The target is NusB, a bacterial protein that takes part in transcription antitermination, here from Mycoplasma; the sequence shown may be only one domain of it. The binder is a nanobody of 120 residues, numbered straight along its chain rather than by an antibody scheme. Every structure and every outcome below comes from a computer model's prediction, and nothing has been measured at the bench.

Target sequence: METSSSAIWKRRVSVVQVIYSELITDQDFSKIDLSDQRDNWIDFENKIFDNYLNNKHKYISLVESYLKSNWSLERLNTLCASILLEAISEFYVFKTPVKVLITESVKTAKNYCDENEYRIVNRVLEDFLKNEAVNT

Starting binder sequence: EVQLVESGGGLVQPGGSLRLSCTTSTSLSGFSLTGWYRQAPGKQRELVASINIFGLKFYADSMKGRFTISRDNARNTVFLEMNNLTTEDTAVYYCNAVSMRSLYRRRDYWGQGTQVTVSS

The two are predicted to dock like this:
């Protein structure tokens, strides 16, 4: 795993972008050539993305369950959903420390989402990680 | 009103090349995905290539290596460069743009299509 925090953040963003791409395509994703994106991926990105694919619907359900009653997946920006899905997958694969996951994911959300949306990213991750740390 | 205008289609010999252009009436940065589909007579419309807001490119497996998608955000134009064409590439080629604000709110916009005919 790369030692620079900026380099590691860029690797997370790359996974977020591919998760986003998977969500927006209406084609069988297995039939889409991703070599241009994934050629530079190391074990870190590959494991996070593969785990996401294997658990996609479970993780989407987890995101939905932590949204407050006035929010829904129809209201949540697709890119913000992608950020949450990367973070959830990374947590289950690598047990990345809670503070690191939240800090890095909110940083990504600030680059791609409006203020209301990155606050939702922060809240959902705080609640998810609090619950999952207790249950593991 | 979102409008997509294709150009660059035509008649070409096998082994030849064509470059398709699609100009959008609104900023390309407003779309989640832009790209090209094609439909041959008697067949279903199929993805050829697309490019998303991050510049990530997606090709149907059969198109990789022969076709290249690109975009020019300043000109609101998406290009498809087609090389080594065969008669099996004969189809109407459609520009597509996707707005997907949330997981369950997808809108597709389509051009009217441009005919590509590969014939000797």
């Amino acid at each position: 795993m790369e030692t620079s925090s900026s380099a590691i953040w860029k690797r997370r963003v790359s996974v977020v972008q591919v998760i986003y791409s998977e969500l927006i395509t209406d084609q069988d994703f297995s039939k889409i050539d991703l070599s241009d994106q994934r050629d530079n991926w190391i074990d870190f990105e590959n494991k996070i993305f593969d785990n996401y694919l294997n658990n996609k619907h479970k993780y989407i359900s987890l995101v939905e369950s932590y949204l407050k009653s006035n929010w829904s997946l129809e209201r949540l920006n697709t890119l913000c959903a992608s950020i949450l899905l990367e973070a959830i997958s990374e947590f289950y694969v690598f047990k990345t420390p809670v503070k690191v996951l939240i800090t890095e994911s909110v940083k990504t959300a600030k680059n791609y989402c409006d203020e209301n949306e990155y606050r939702i990213v922060n809240r959902v991750l705080e609640d998810f990680l609090k619950n999952e740390a207790v249950n593991t | 009103e979102v409008q997509l205008v294709e150009s660059g289609g035509g008649l070409v010999q096998p082994g030849g090349s064509l470059r398709l252009s699609c100009t959008t009436s609104t900023s390309l940065s407003g779309f989640s995905l832009t790209g090209w589909y094609r439909q041959a007579p008697g067949k279903q419309r199929e993805l050829v290539a697309s490019i998303n807001i991050f510049g990530l490119k997606f090709y149907a497996d059969s198109m990789k290596g022969r076709f290249t998608i690109s975009r020019d955000n300043a000109r609101n134009t998406v290009f498809l460069e087609m090389n080594n064409l065969t008669t099996e590439d004969t189809a109407v080629y459609y520009c597509n743009a996707v707005s997907m604000r949330s997981l369950y709110r997808r809108r597709d916009y389509w051009g009217q299509g441009t005919q590509v005919t590969v014939s000797s």

The site on the target combines helices and loops. Its greasy and aromatic part includes Y20, L23, I24, L79 and Y112. Around it sit acidic residues: D26, D33, D36, E74, D114 and E117. In the starting model, the binder's F54 rests against the target's Q17, Y20, L79 and Y112, its M100 against L23 and I24, and its K64 pairs with the acidic D33. Each mutant below is built on the running best, which at first is the starting design. Try to answer each question before reading on.

Which better describes the F54V/L103F variant: a stronger binder than the running best, or a weaker one? A much weaker one, by prediction, so the running best stays. On the binder, V54 keeps only Q17 of the target residues that F54 touches, losing Y20, L79 and Y112. F103 keeps L23 and A81 and adds I60, L73 and T78. The smaller V54 probably covers the target's greasy surface less well, but the two mutations come together, so the blame can't be divided.

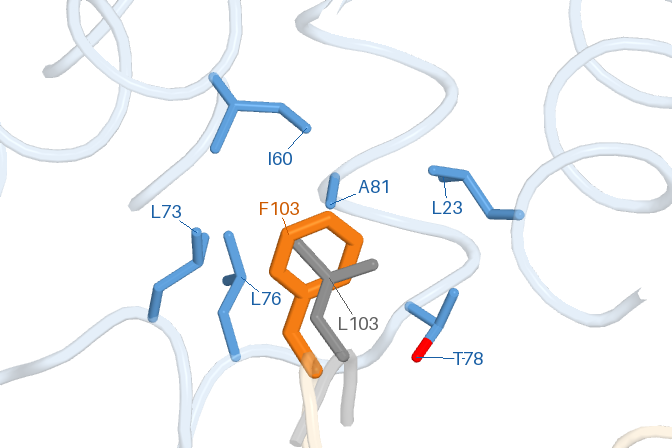
L103F on the binder, with the old side chain gray, the new one orange and target residues including L23, L73 and T78 blue. Only one of the repeated predictions is pictured each time, with dashes for its possible hydrogen bonds; only those that persist from model to model count as bonds in the text.

What does G55N, in the binder's CDR2, do to the interaction with the target? It is predicted to tighten it, and N55 joins the running best. Neither G55 nor N55 has a steady contact with the target, so the contacts don't explain the gain. The mutation is made alone, though, so the gain belongs to it.

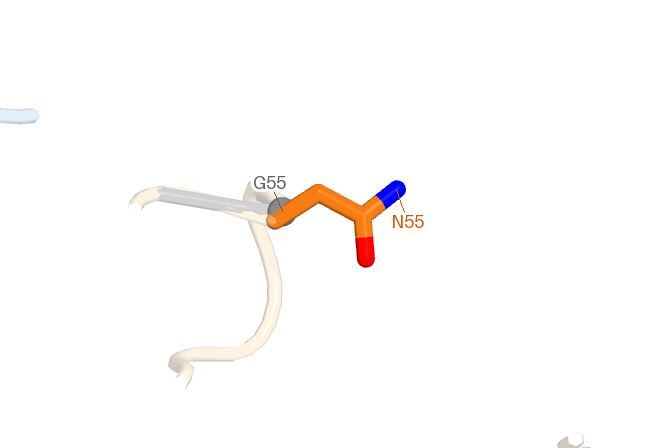
G55N on the binder, where no target residue is close enough to be drawn.

Is binding to the target preserved, improved, or reduced following M100Y, in the binder's CDR3? Greatly reduced, the model predicts, and M100 stays. M100 touches the target's L23 and I24, and its backbone H-bonds to T78. Y100 keeps only I24. Elsewhere, the binder's Y37 loses its H-bond to the target's D26. A bulky, less flexible ring may simply suit this spot less well than methionine's slim chain.

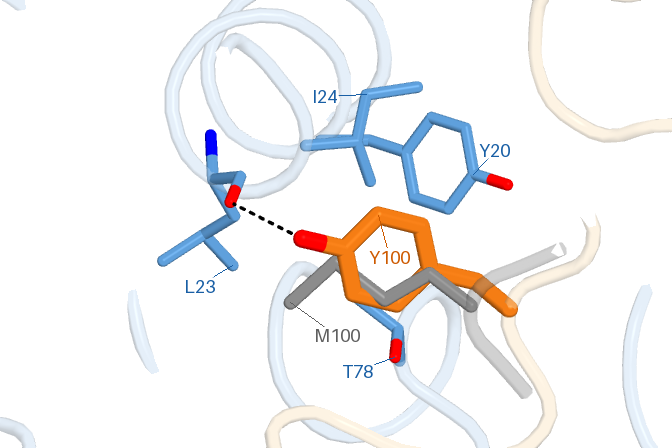
M100Y on the binder, near the target's Y20, L23, I24 and T78.

Which better describes the F54A/M100F variant: a stronger binder than the running best, or a weaker one? A far weaker one, as modelled, and neither mutation is kept. The model does not settle on a reliable position for A54 or F100, so there are no new contacts to compare with the old ones. Alanine does remove nearly all of the side chain that F54 lays on the target's Y20 and L79, which may be part of the trouble.

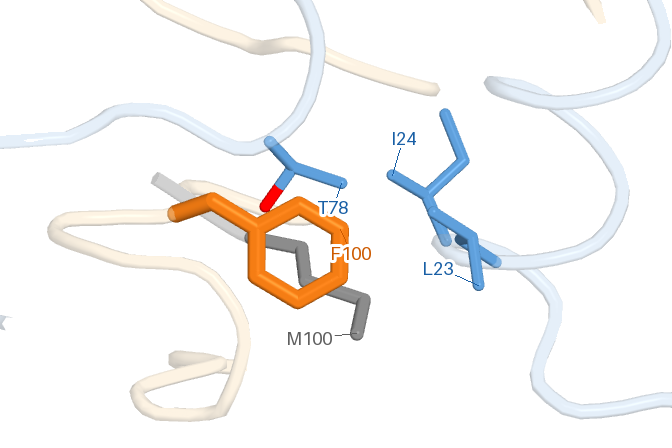
M100F on the binder, near the target's L23, I24 and T78.

Now take F54S/S102N, and say what it does to the interaction with the target. It is expected to loosen it severely, so the running best is unchanged. S54 only grazes the target's Q17. The side chain of S102 H-bonds to the backbone of the target's E74, whereas that of N102 H-bonds to the backbone of R75 instead. The binder's I53 also loses its contact with Y20. Small, polar serine is likely a poor stand-in for phenylalanine on a greasy surface, though N102 may share the blame.

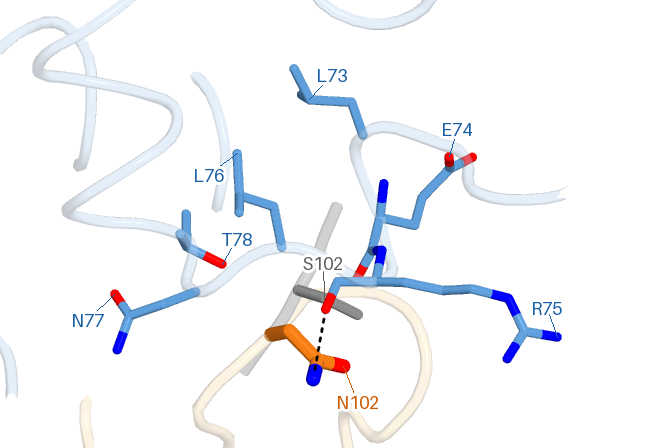
S102N on the binder, near the target's E74, R75 and T78.

Is binding to the target preserved, improved, or reduced following I53W/F54T? Much reduced, by prediction, and both original residues stay. I53 rests on the target's Y20, and F54 on Q17, Y20, L79 and Y112. The model gives no trustworthy placement for W53 or T54, so the new contacts can't say which mutation does the harm.

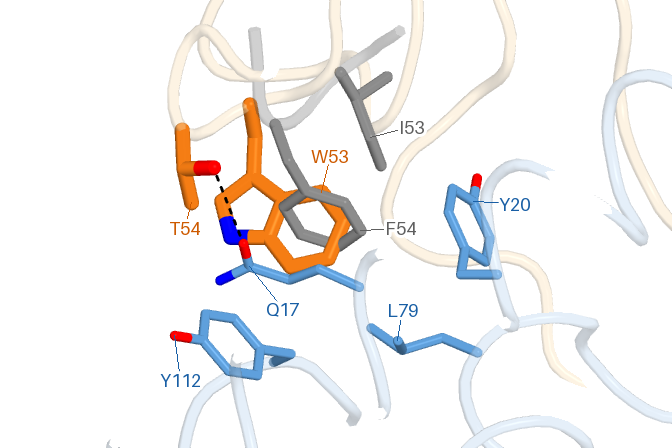
I53W and F54T on the binder, near the target's Q17, Y20, L79 and Y112.

Which better describes the F54Y/Y104W variant: a stronger binder than the running best, or a weaker one? A far weaker one, the model predicts, and it is not carried forward. Y54 still touches the target's Y20 and L79 but loses Q17 and Y112. W104 spreads over I60, E64, L67, L73 and L76, and H-bonds to E64, yet the mutant fares badly. The hydroxyl that Y54 brings may be unwelcome among greasy neighbors. The mutant also shows that a wider spread of contacts need not mean better predicted binding.

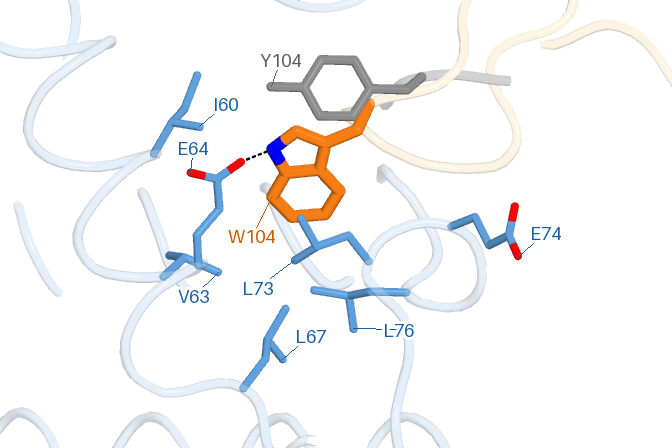
Y104W on the binder, near the target's I60, E64, L67, L73 and L76.

What does F58W, also in CDR2, do to the interaction with the target? It is predicted to loosen it, so F58 stays. In the running best, F58 touches the target's S21, F29, I32, L34 and Q37. W58 keeps S21, I32 and L34 but loses F29 and Q37, and the binder's Y37 gives up its H-bond to D26. Tryptophan is larger, and may not fit where phenylalanine does.

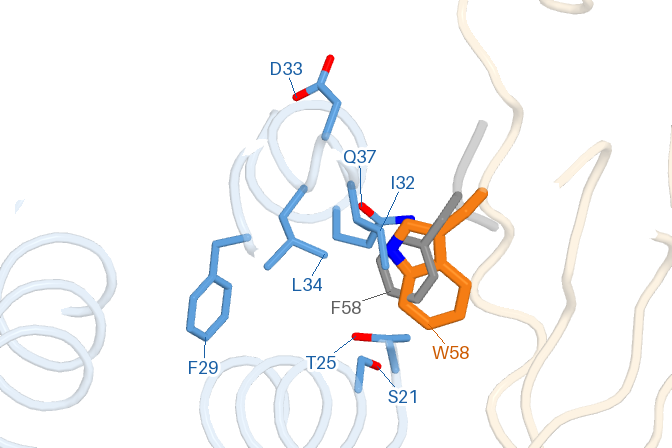
F58W on the binder, near the target's S21, F29, I32, L34 and Q37.

Is binding to the target preserved, improved, or reduced following S99R/S102T? Improved, according to the model, and both mutations enter the running best. T102 keeps the side-chain H-bond to the backbone of the target's E74 and its contact with E74, and now reaches R75 and L76 too. R99, like S99, has no steady contact with the target. Elsewhere, the binder's R105 gains a salt bridge with E74. Threonine's extra methyl group may help it cover more of the target, but the pair is not tested apart.

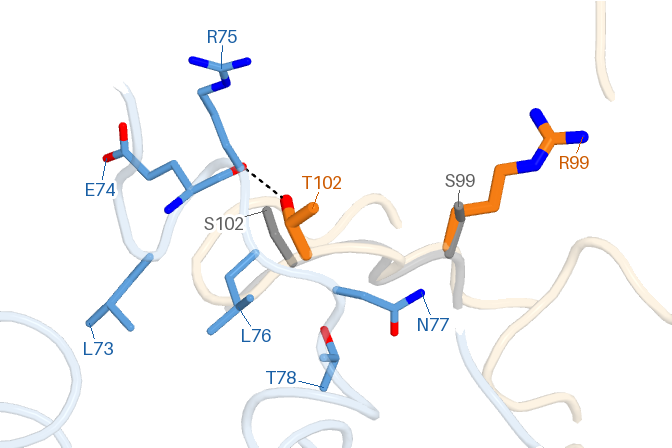
S102T and S99R on the binder, near the target's E74, R75, L76 and T78.

Which better describes the L33D/V98I variant: a stronger binder than the running best, or a weaker one? A weaker one, by prediction, and the running best stands. D33 still sits against the target's I24, as L33 does, and I98 just brushes I24. The binder's Y37 loses its H-bond to D26, and R105 its salt bridge with E74. A charged aspartate is probably a poor partner for greasy I24, though V98I comes with it.

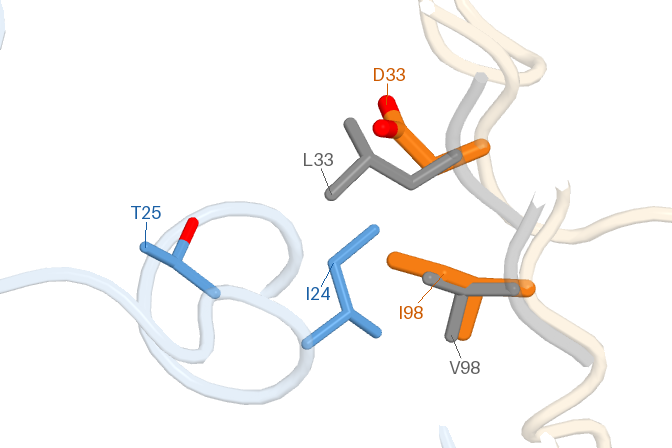
L33D and V98I on the binder, near the target's I24 and T25.

And R101P/L103G, both in CDR3: what does the pair do to the interaction with the target? It is predicted to loosen it drastically, and neither mutation is kept. R101 H-bonds to the target's T78 through its backbone and forms a salt bridge with E117, while L103 rests on L23 and L73. P101 and G103 have no steady contact with the target at all. Proline can offer neither arginine's charge nor its backbone N–H, which plausibly accounts for part of the loss.

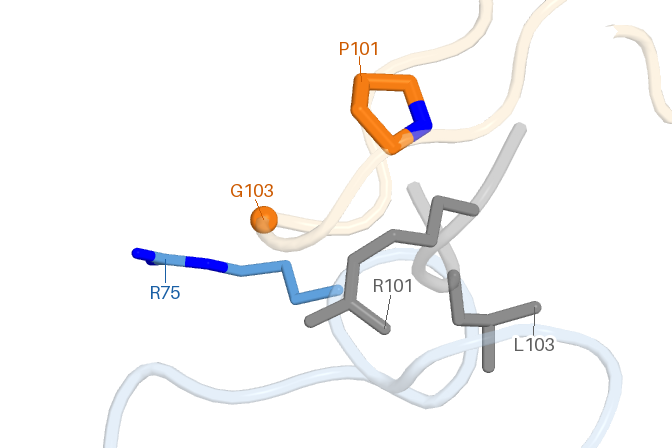
R101P and L103G, with the old binder laid onto the new pose, near the target's R75.

Is binding to the target preserved, improved, or reduced following S32K/L33M, in CDR1? Preserved: the model ranks it about level with the running best, which is left as it was. K32 loses the H-bond that S32 makes to the target's Y20 but still touches I24. M33 keeps I24 and adds T25. The backbones of the binder's M100 and R101 lose H-bonds to T78, while its Y59 and D61 gain backbone H-bonds to D33 and K31. These gains and losses may roughly cancel.

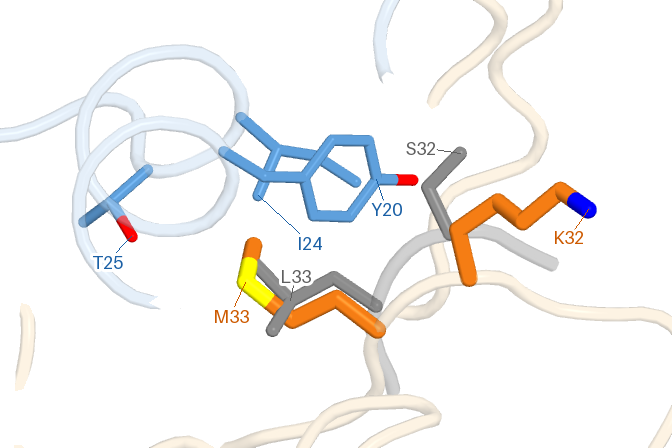
S32K and L33M on the binder, near the target's Y20, I24 and T25.

Which better describes the S32I/I53K variant: a stronger binder than the running best, or a weaker one? A weaker one, as computed, so S32 and I53 stay. I32 keeps I24 but loses the H-bond to the target's Y20. K53 still lies against Y20, as I53 does. The binder's R105 also loses its salt bridge with E74. Putting a charge where a greasy side chain met Y20 may cost something, but the two mutations can't be separated.

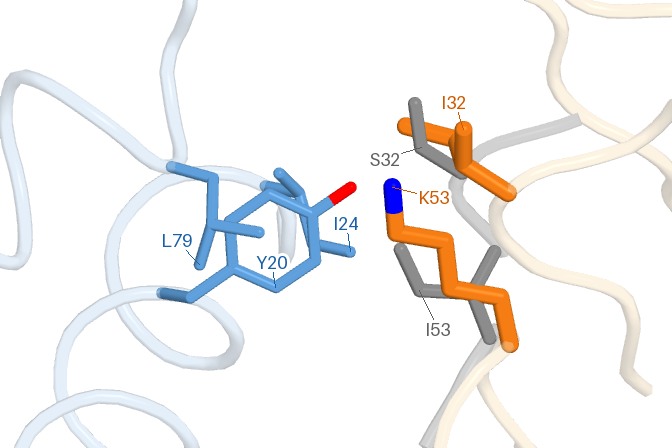
S32I and I53K on the binder, near the target's Y20, I24 and L79.

Suppose the mutant is L33I/I53T. What does it do to the interaction with the target? It is predicted to loosen it, and the running best doesn't change. I33 still touches the target's I24, and T53 still touches Y20. The binder's S32 loses I24, while its R106 gains a salt bridge with D26. The direct contacts barely change, so they explain little; threonine's smaller, more polar side chain may be a weaker match for Y20.

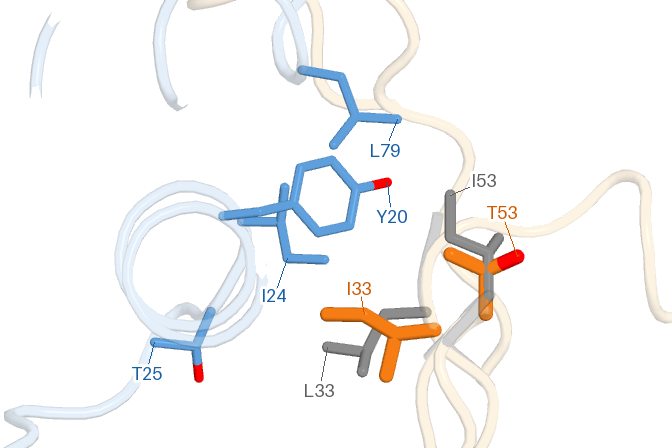
L33I and I53T on the binder, near the target's Y20, I24 and T25.

Is binding to the target preserved, improved, or reduced following S32N/Y104A? Improved, the model predicts, and both mutations are carried forward. N32 keeps the H-bond to the target's Y20 but gives up I24. A104 loses L73, stays against E74 and gains a backbone-to-backbone H-bond with it. The binder's T102 loses its H-bond to the backbone of E74, and Y37 its H-bond to D26, while K64 gains one to the backbone of D33. The small alanine may let the loop sit closer to E74, but the gain belongs to the pair.

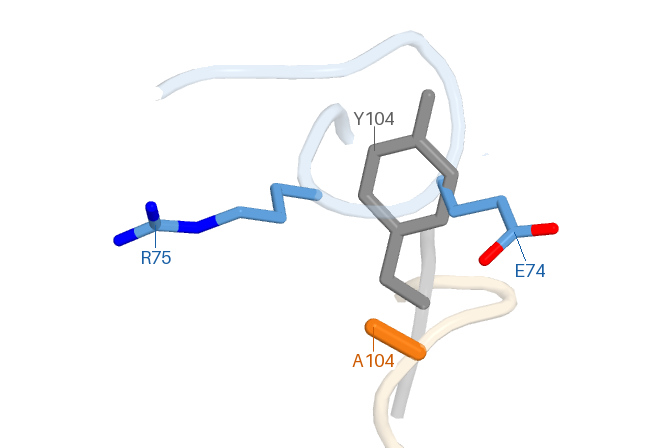
Y104A, with the old binder laid onto the new pose, near the target's E74 and R75.

That mutant is the overall best. It carries S32N, G55N, S99R, S102T and Y104A, and is predicted to bind far better than the starting design.

Final binder sequence: EVQLVESGGGLVQPGGSLRLSCTTSTSLSGFNLTGWYRQAPGKQRELVASINIFNLKFYADSMKGRFTISRDNARNTVFLEMNNLTTEDTAVYYCNAVRMRTLARRRDYWGQGTQVTVSS

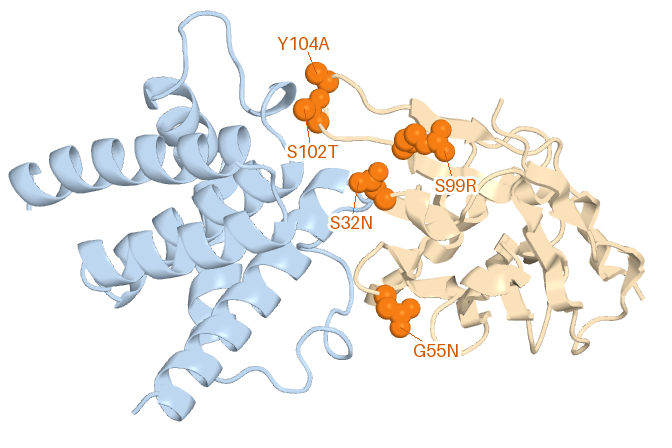
The whole final complex, with the target pale blue, the binder pale orange and the side chains that differ from the start shown as orange spheres.

So what does this target want from a binder? In CDR2, the predictions favor phenylalanine at 54, against the target's Y20, L79 and Y112. Valine, alanine, serine, threonine and tyrosine all do far worse there, though always alongside another mutation. They favor phenylalanine over tryptophan at 58, and asparagine over glycine at 55, each tested alone. Isoleucine looks best kept at 53, against Y20, since tryptophan, lysine and threonine all appear in weaker mutants.

In CDR3, the predictions favor a slim, flexible methionine at 100, near I24; tyrosine alone does far worse, and phenylalanine does too in a pair. They favor keeping R101, which faces the acidic D114 and E117, and L103 beside it, though those two are lost together in one mutant. Threonine at 102 and alanine at 104 look good near E74, each with a partner mutation that may share the credit.

In CDR1, a greasy residue at 33 suits I24: leucine is kept, methionine holds level, and isoleucine and aspartate appear in weaker pairs. At 32, asparagine comes with a gain, lysine with no change and isoleucine with a loss, again all in pairs.

What to avoid, on these predictions, is shrinking or adding polarity at 54, putting rings at 100, and trading away R101 and L103 together. Positive charge, as on K64 and R101, suits the acidic rim, so extra negative charge there is probably unwise.